Interviewer: The target is an AsnC family transcriptional regulator from Ktedonobacteria.

Target sequence: MLDNIDRMLLTLLKEDAKRKYSELGEVVHLSPPAVHERVKKLERAGVIRKYTVEIDREALGLVLQAFVRIHISRIPCEEVARVLQTFPEVVECFSSAGEESMLIKVQTSSPLLLEELLNHIRQIAGVVRAQTSIILTTHFQRDNIVIDA

Starting minibinder: GEAEELAREFPFSPVVVTHDWNAERETFTVKLYRRDPATGRYELVFEARADLRRARSEGEAAAILADYRRKYRAVLDAVYRKYLLR

Backbone model:
Amino acid sequence: MLDNIDRMLLTLLKEDAKRKYSELGEVVHLSPPAVHERVKKLERAGVIRKYTVEIDREALGLVLQAFVRIHISRIPCEEVARVLQTFPEVVECFSSAGEESMLIKVQTSSPLLLEELLNHIRQIAGVVRAQTSIILTTHFQRDNIVIDA
Amino acid sequence: GEAEELAREFPFSPVVVTHDWNAERETFTVKLYRRDPATGRYELVFEARADLRRARSEGEAAAILADYRRKYRAVLDAVYRKYLLR
């Protein structure tokens, strides 16, 4: 069970994973060794899964994002998802209860590459239709939140 | 219909591009819909189709498909230029 100190440490590390344990300890009122012990506990428990970096998509030239709703027929969505996972341009893939469709988010560098990706997606067995909505503005994006108890 | 379905699935997008394809019937359709902000309904503003069964040779079938894909790319490019470039 996560206590309030654990939740605060997770919040602080999500803002800046390079924060020193001394800085974290000042906020949560623990010594740096005590902070270290708590962070290691969170890592061992799998609450902290990995450390990574967030990259500016425009710096990578990935300036064209889209949501694509993919309609499927006579095939389990898990089979389509397995194939979609092989495309690095597909960064998110969802199925909703009660729907025979999947929603994916794609990132590409041009209309040409987007068309090429969509052409490959149409060749997946069971895919019968796709509807593309070009993302004009990402106002914000957040992976997950830490809620205080 | 399709416009009503799009309004449910994409309630706030200013445009949607749809694919309709059937490899067994060898038909492909691309449509560009624009959302009317006053009504929330999608209006069809462009459509292109390819029917490869009309081809009398493999060369003609390839040309029909290439023309279709060119139009599809042009639709995506037009949306990109209108909504994403400054």

Designer: All structures and binding outcomes here are computed predictions, with nothing measured in an assay.

Interviewer: Does D20Y, in the binder's first strand, tend to improve or spoil binding?

Designer: It seems to do neither in the prediction, so the starting design remains the incumbent. Tyrosine rests against target R129, as aspartate does, and apparently gains little from its ring.

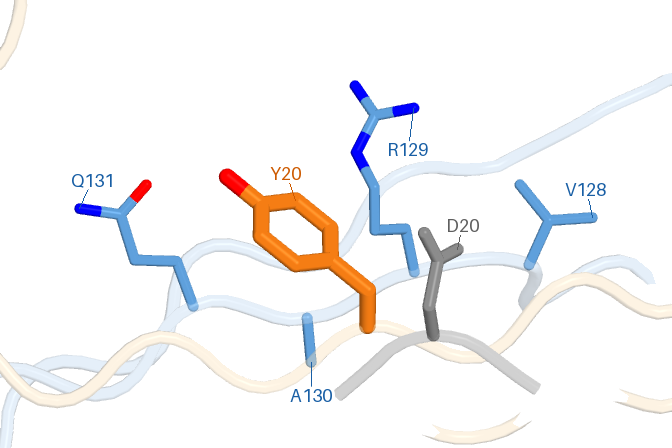
D20Y near target R129 and Q131, with the old side chain gray, the new one orange and target residues blue. Only one of the repeated predictions is pictured each time, with dashes for its possible hydrogen bonds; some don't hold up in repeat predictions, and the text doesn't count them.

Interviewer: Does R69K, in the binder's second helix, improve binding, or is it a liability?

Designer: It improves predicted binding and becomes the incumbent. Lysine gives up arginine's salt bridge to target E115 and its contact with N119. But the binder shifts: its V17 gains a backbone hydrogen bond with target I134, and its F12 reaches target H139. That closer strand pairing may outweigh the polar contacts lost here and elsewhere.

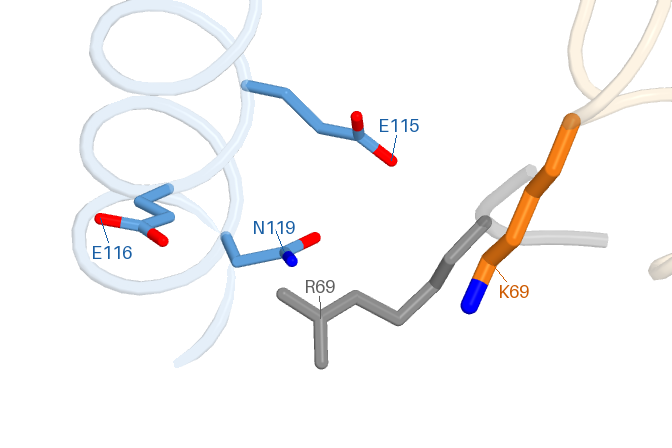
R69K beside target E115, E116 and N119.

Interviewer: I'm deciding whether to order Y80W, further along that helix. Does it bind better or worse than the incumbent?

Designer: Worse; predicted binding drops, so Y80 stays. Tyrosine touches target V63 and P111 and hydrogen-bonds to the backbone of S109. Tryptophan, bulkier and lacking the hydroxyl, keeps only P111. The binder also moves, losing the new V17 and F12 contacts.

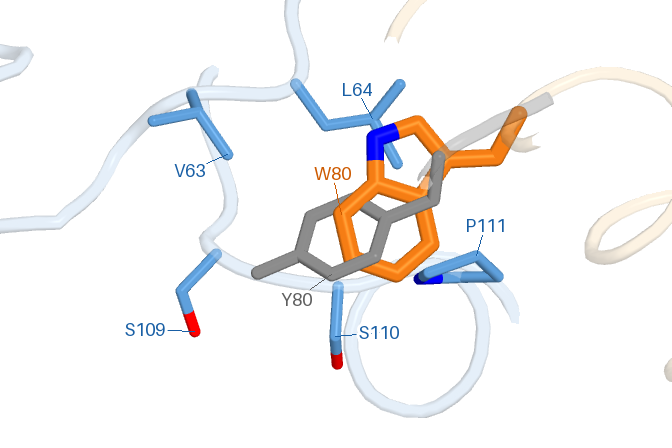
Y80W among target V63, S109 and P111.

Interviewer: How would V15A, in the first strand, change the interaction?

Designer: It would weaken it, the model predicts, so V15 stays. Valine lies against target L136, which alanine hardly reaches, and binder F10 and F12 lose contacts too. Valine's bulk and preference for strands probably steady this stretch.

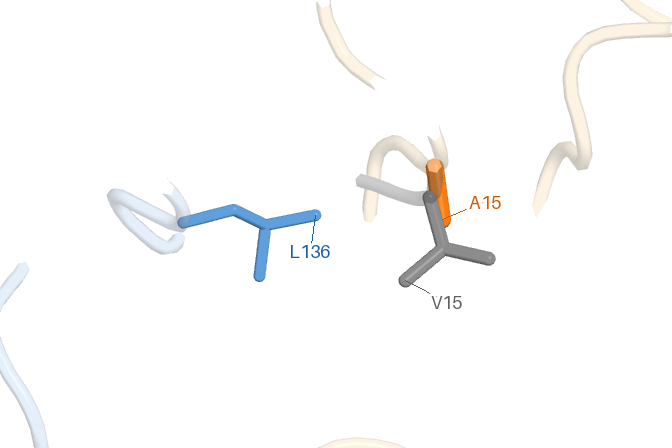
V15A next to target L136.

Interviewer: Do N22Y, K69H, Y72K and L76I together tend to improve or spoil binding?

Designer: They spoil predicted binding badly and are dropped. No reliable placement emerges, so the new contacts are unknown. In the incumbent, binder N22 meets target R129, K69 grazes E115, Y72 lies against E115, and L76 covers P111 and I134. No single mutation can be blamed.

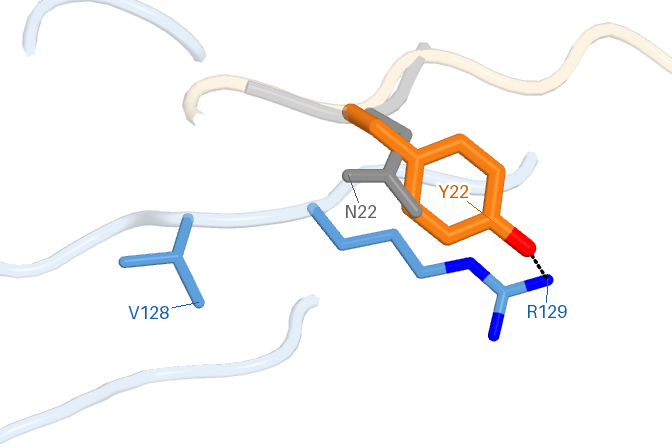
N22Y near target V128 and R129.

Interviewer: Is H19L, in the middle of the first strand, an improvement or a liability?

Designer: A predicted improvement, and the new incumbent. Leucine keeps histidine's backbone hydrogen bond with target T132 and also packs against that residue. The added side-chain contact plausibly reinforces the strand pairing.

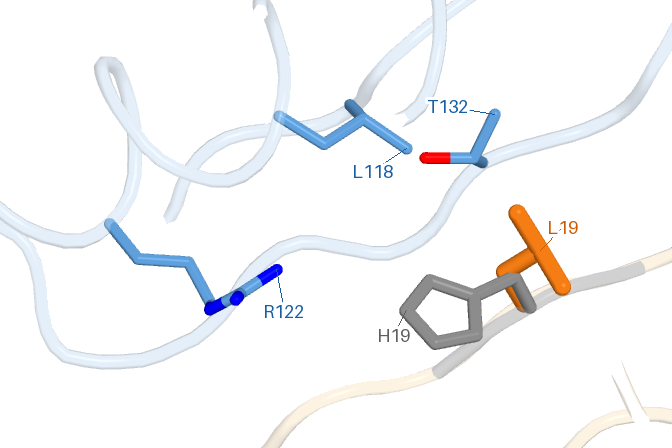
H19L among target L118, R122 and T132.

Interviewer: Would a design with F10Y, F28M, D77Q and L84E bind better or worse?

Designer: Worse in the prediction, so the incumbent holds. Y10 still meets target S133, and Q77 stays as marginal to P111 as aspartate. However, M28 largely loses the ring's contact with target R122, E84 abandons L64 and L136, and binder Y80 loses its hydrogen bond. A charge beside those leucines may contribute, but it isn't tested alone.

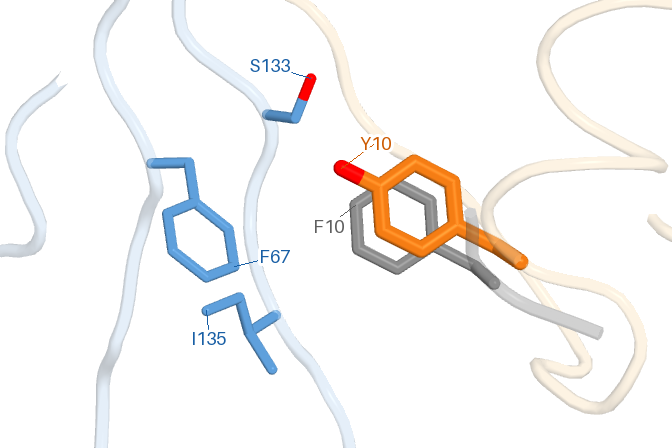
F10Y near target F67, S133 and I135.

Interviewer: How would L19E, A23K, F28Y and L84Y change the interaction?

Designer: They likely wouldn't change predicted binding, and the incumbent stays. E19 trades packing on target T132 for a salt bridge with R122. K23 preserves the backbone bond to target V128, and Y28 the ring contact with R122. Y84 adds target V63 and hydrogen bonds to the backbone of I135 and L136, while binder N22 loses target R129. Extra contacts need not bring a net gain.

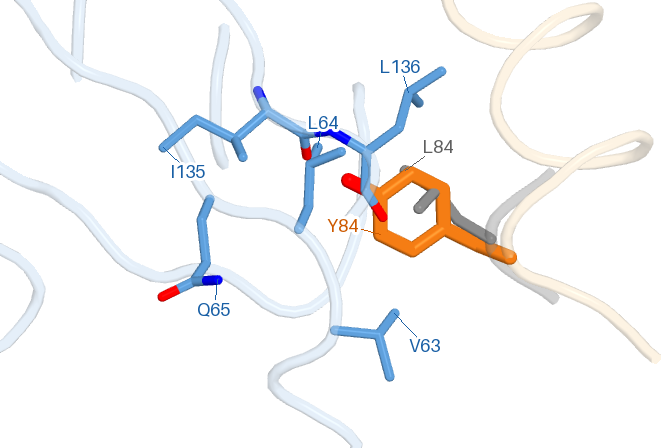
L84Y among target V63, L64, I135 and L136.

Interviewer: Do F10L, V15R, A23L and L76T tend to help or spoil binding?

Designer: They spoil it severely in the model and are discarded. L23 holds target V128 as alanine does, but L10 loses target S133, R15 scarcely reaches L136, and T76 keeps P111 without I134. The combined loss of packing along that target strand is a likely cause.

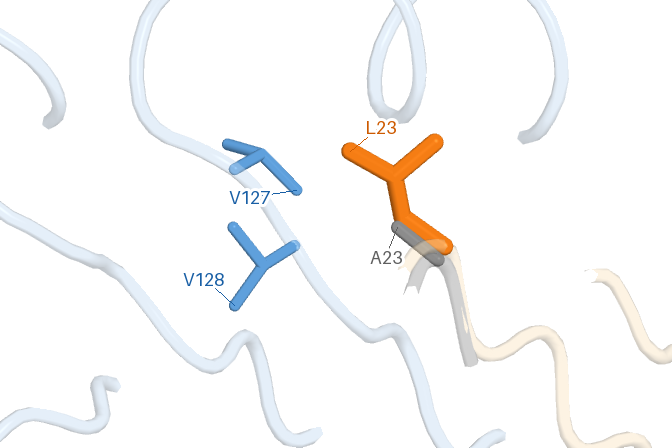
A23L beside target V127 and V128.

Interviewer: Is the combination of S13K, T18I, F28I and Y80N an improvement or a liability?

Designer: A large predicted liability, so it isn't kept. The model cannot place this binder with confidence. In the incumbent, S13 and T18 only brush the target, whereas F28 meets target R122 and Y80 engages S109 and P111. Removing both rings is suspect, though unproven.

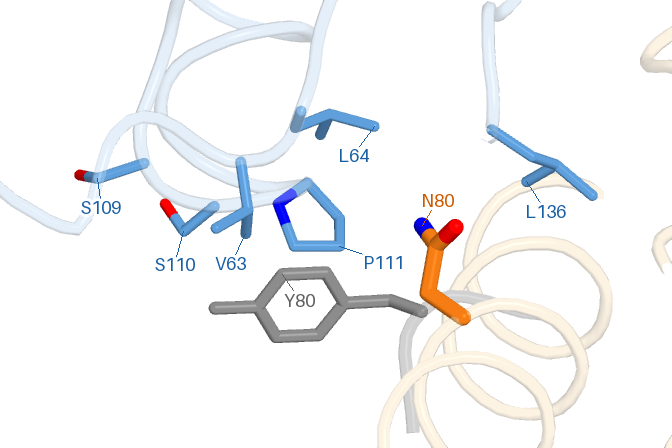
Y80N, laid onto the incumbent's pose, near target S109 and P111.

Interviewer: Suppose I order L19E alone. Is it better or worse than the incumbent?

Designer: Neither; predicted binding is about the same, and L19 stays. Glutamate keeps the backbone bond to target T132 and exchanges packing there for a salt bridge to R122. The two side-chain contacts seem comparably useful.

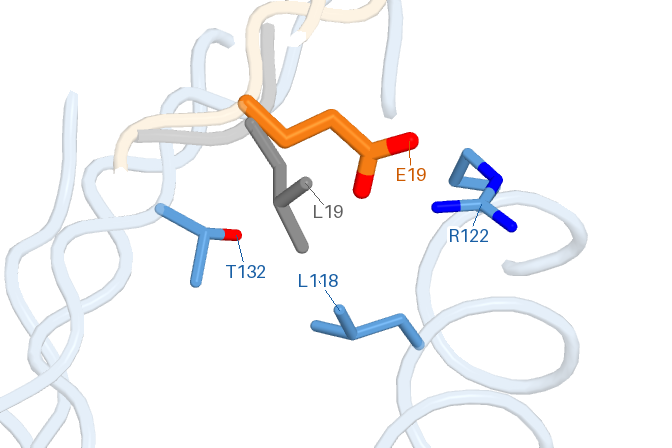
L19E among target L118, R122 and T132.

Interviewer: How would L19E change the interaction alongside L44Q, Y72F and L84V?

Designer: Together they would strengthen predicted binding, making this the incumbent. E19 again pairs with target R122, and F72 lies against E115 as tyrosine does. Position 44, in the third strand, has no lasting target contact either way. V84 moves from target L64 and L136 to V63, while binder Y80 picks up L64. Since L19E alone is neutral, the gain presumably involves the others, but none is isolated.

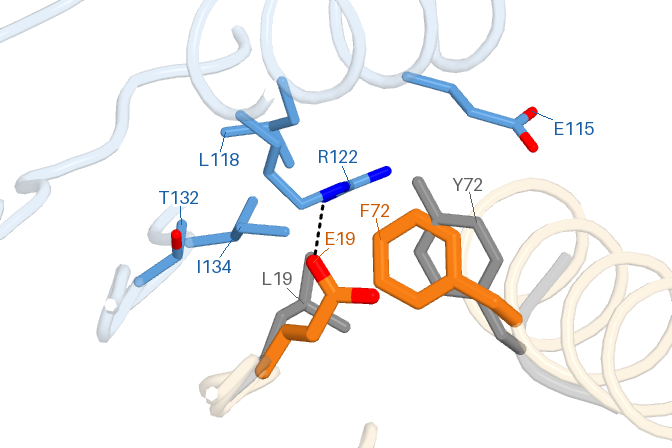
L19E and Y72F near target E115, R122 and T132.

Interviewer: Does N22D, late in the first strand, tend to improve or spoil binding?

Designer: It seems to do neither in the model, so N22 stays. Both side chains rest against target R129, and the added negative charge forms no salt bridge there.

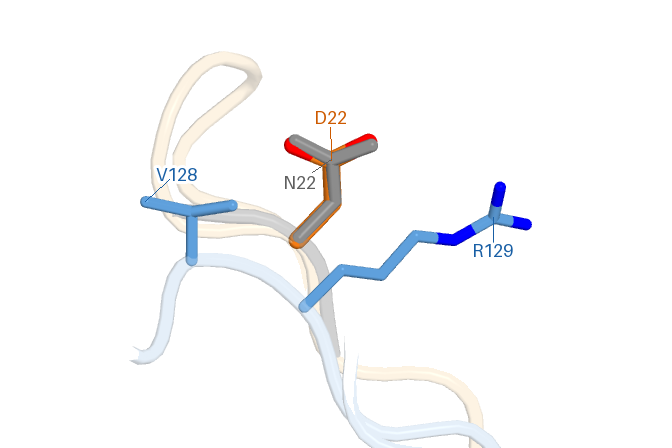
N22D beside target V128 and R129.

Interviewer: Do W21Q, R73L, D77M and V84Y improve binding, or are they a liability?

Designer: They're a major predicted liability and are set aside. Q21 keeps the backbone bond to target A130 and hydrogen-bonds to R122, but loses tryptophan's broad packing across V127 to A130. L73 forfeits the salt bridge to target E115, and binder F10 loses its contacts. L73 and M77 gain target P111, and Y84 gains L64 and I135, apparently without compensating. Blame can't be assigned individually.

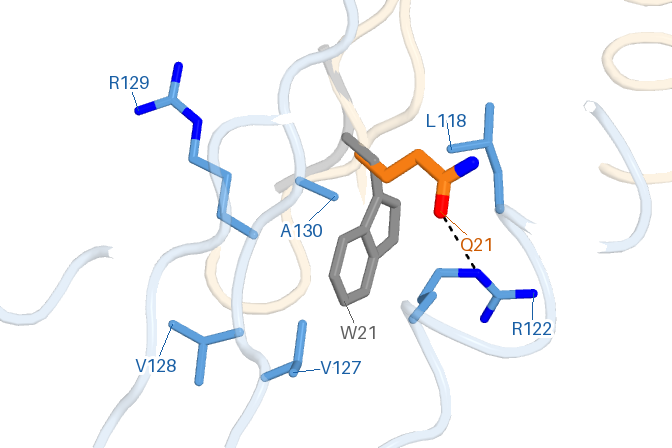
W21Q among target R122, V127, V128, R129 and A130.

Interviewer: Would A23D, in the loop after the first strand, bind better or worse?

Designer: Much worse in the prediction, so A23 stays. Alanine packs against target V128 and makes a backbone hydrogen bond with it. Aspartate loses that hold, the binder shifts, and its F10 and V15 shed contacts. Lysine and leucine preserve the bond in earlier designs, so I suspect a negative charge close to the backbone rather than size.

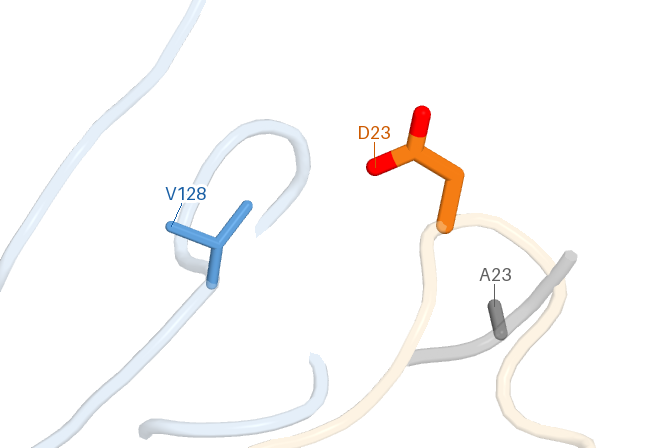
A23D near target V128, with the old binder laid onto the new pose.

Interviewer: How would D77L, in the second helix, change the interaction?

Designer: It likely wouldn't change predicted binding, so D77 stays. Leucine packs against target P111, which aspartate only skims, but that contact seems to add little.

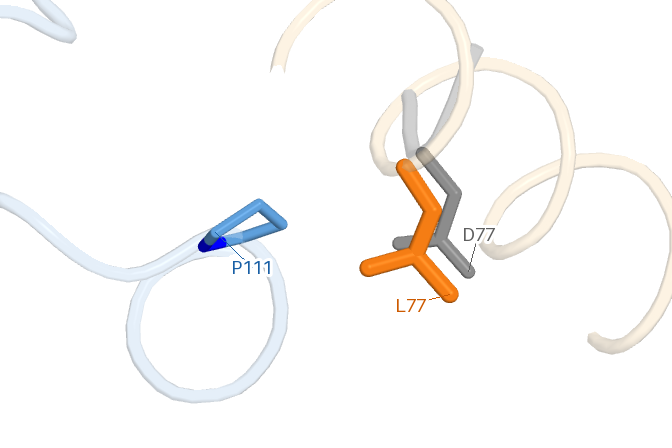
D77L next to target P111.

Interviewer: Which design comes out best overall?

Designer: The one carrying H19E, L44Q, R69K, Y72F and L84V. It is predicted to bind far better than the start, with a confidently modelled interface.

Final sequence: GEAEELAREFPFSPVVVTEDWNAERETFTVKLYRRDPATGRYEQVFEARADLRRARSEGEAAAILADYKRKFRAVLDAVYRKYVLR

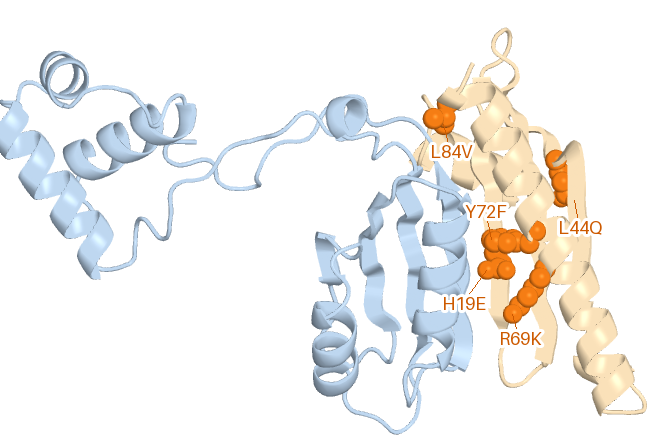
The final complex, with the target pale blue, the binder pale orange and side chains that differ from the start as orange spheres.

Interviewer: What does this target want from a binder?

Designer: The predictions favor a strand whose backbone pairs with the target's: binder V17 with I134, position 19 with T132, W21 with A130, and A23 with V128. They favor leucine or glutamate at 19, and valine at 15 against target L136. The best design also keeps aromatic rings at 10, 21 and 28, though their support comes only from combined mutations.

On the helix, they favor lysine over arginine at 69 and tyrosine at 80, whose hydroxyl can reach target S109. Binder F72 and R73 meet target E115, while nonpolar L76 and V84 cover P111, I134 and V63. Positions 20, 22 and 77 tolerate the single mutations tried, without gain. The predictions argue against alanine at 15, aspartate at 23, tryptophan at 80, and stripping away several packing side chains at once.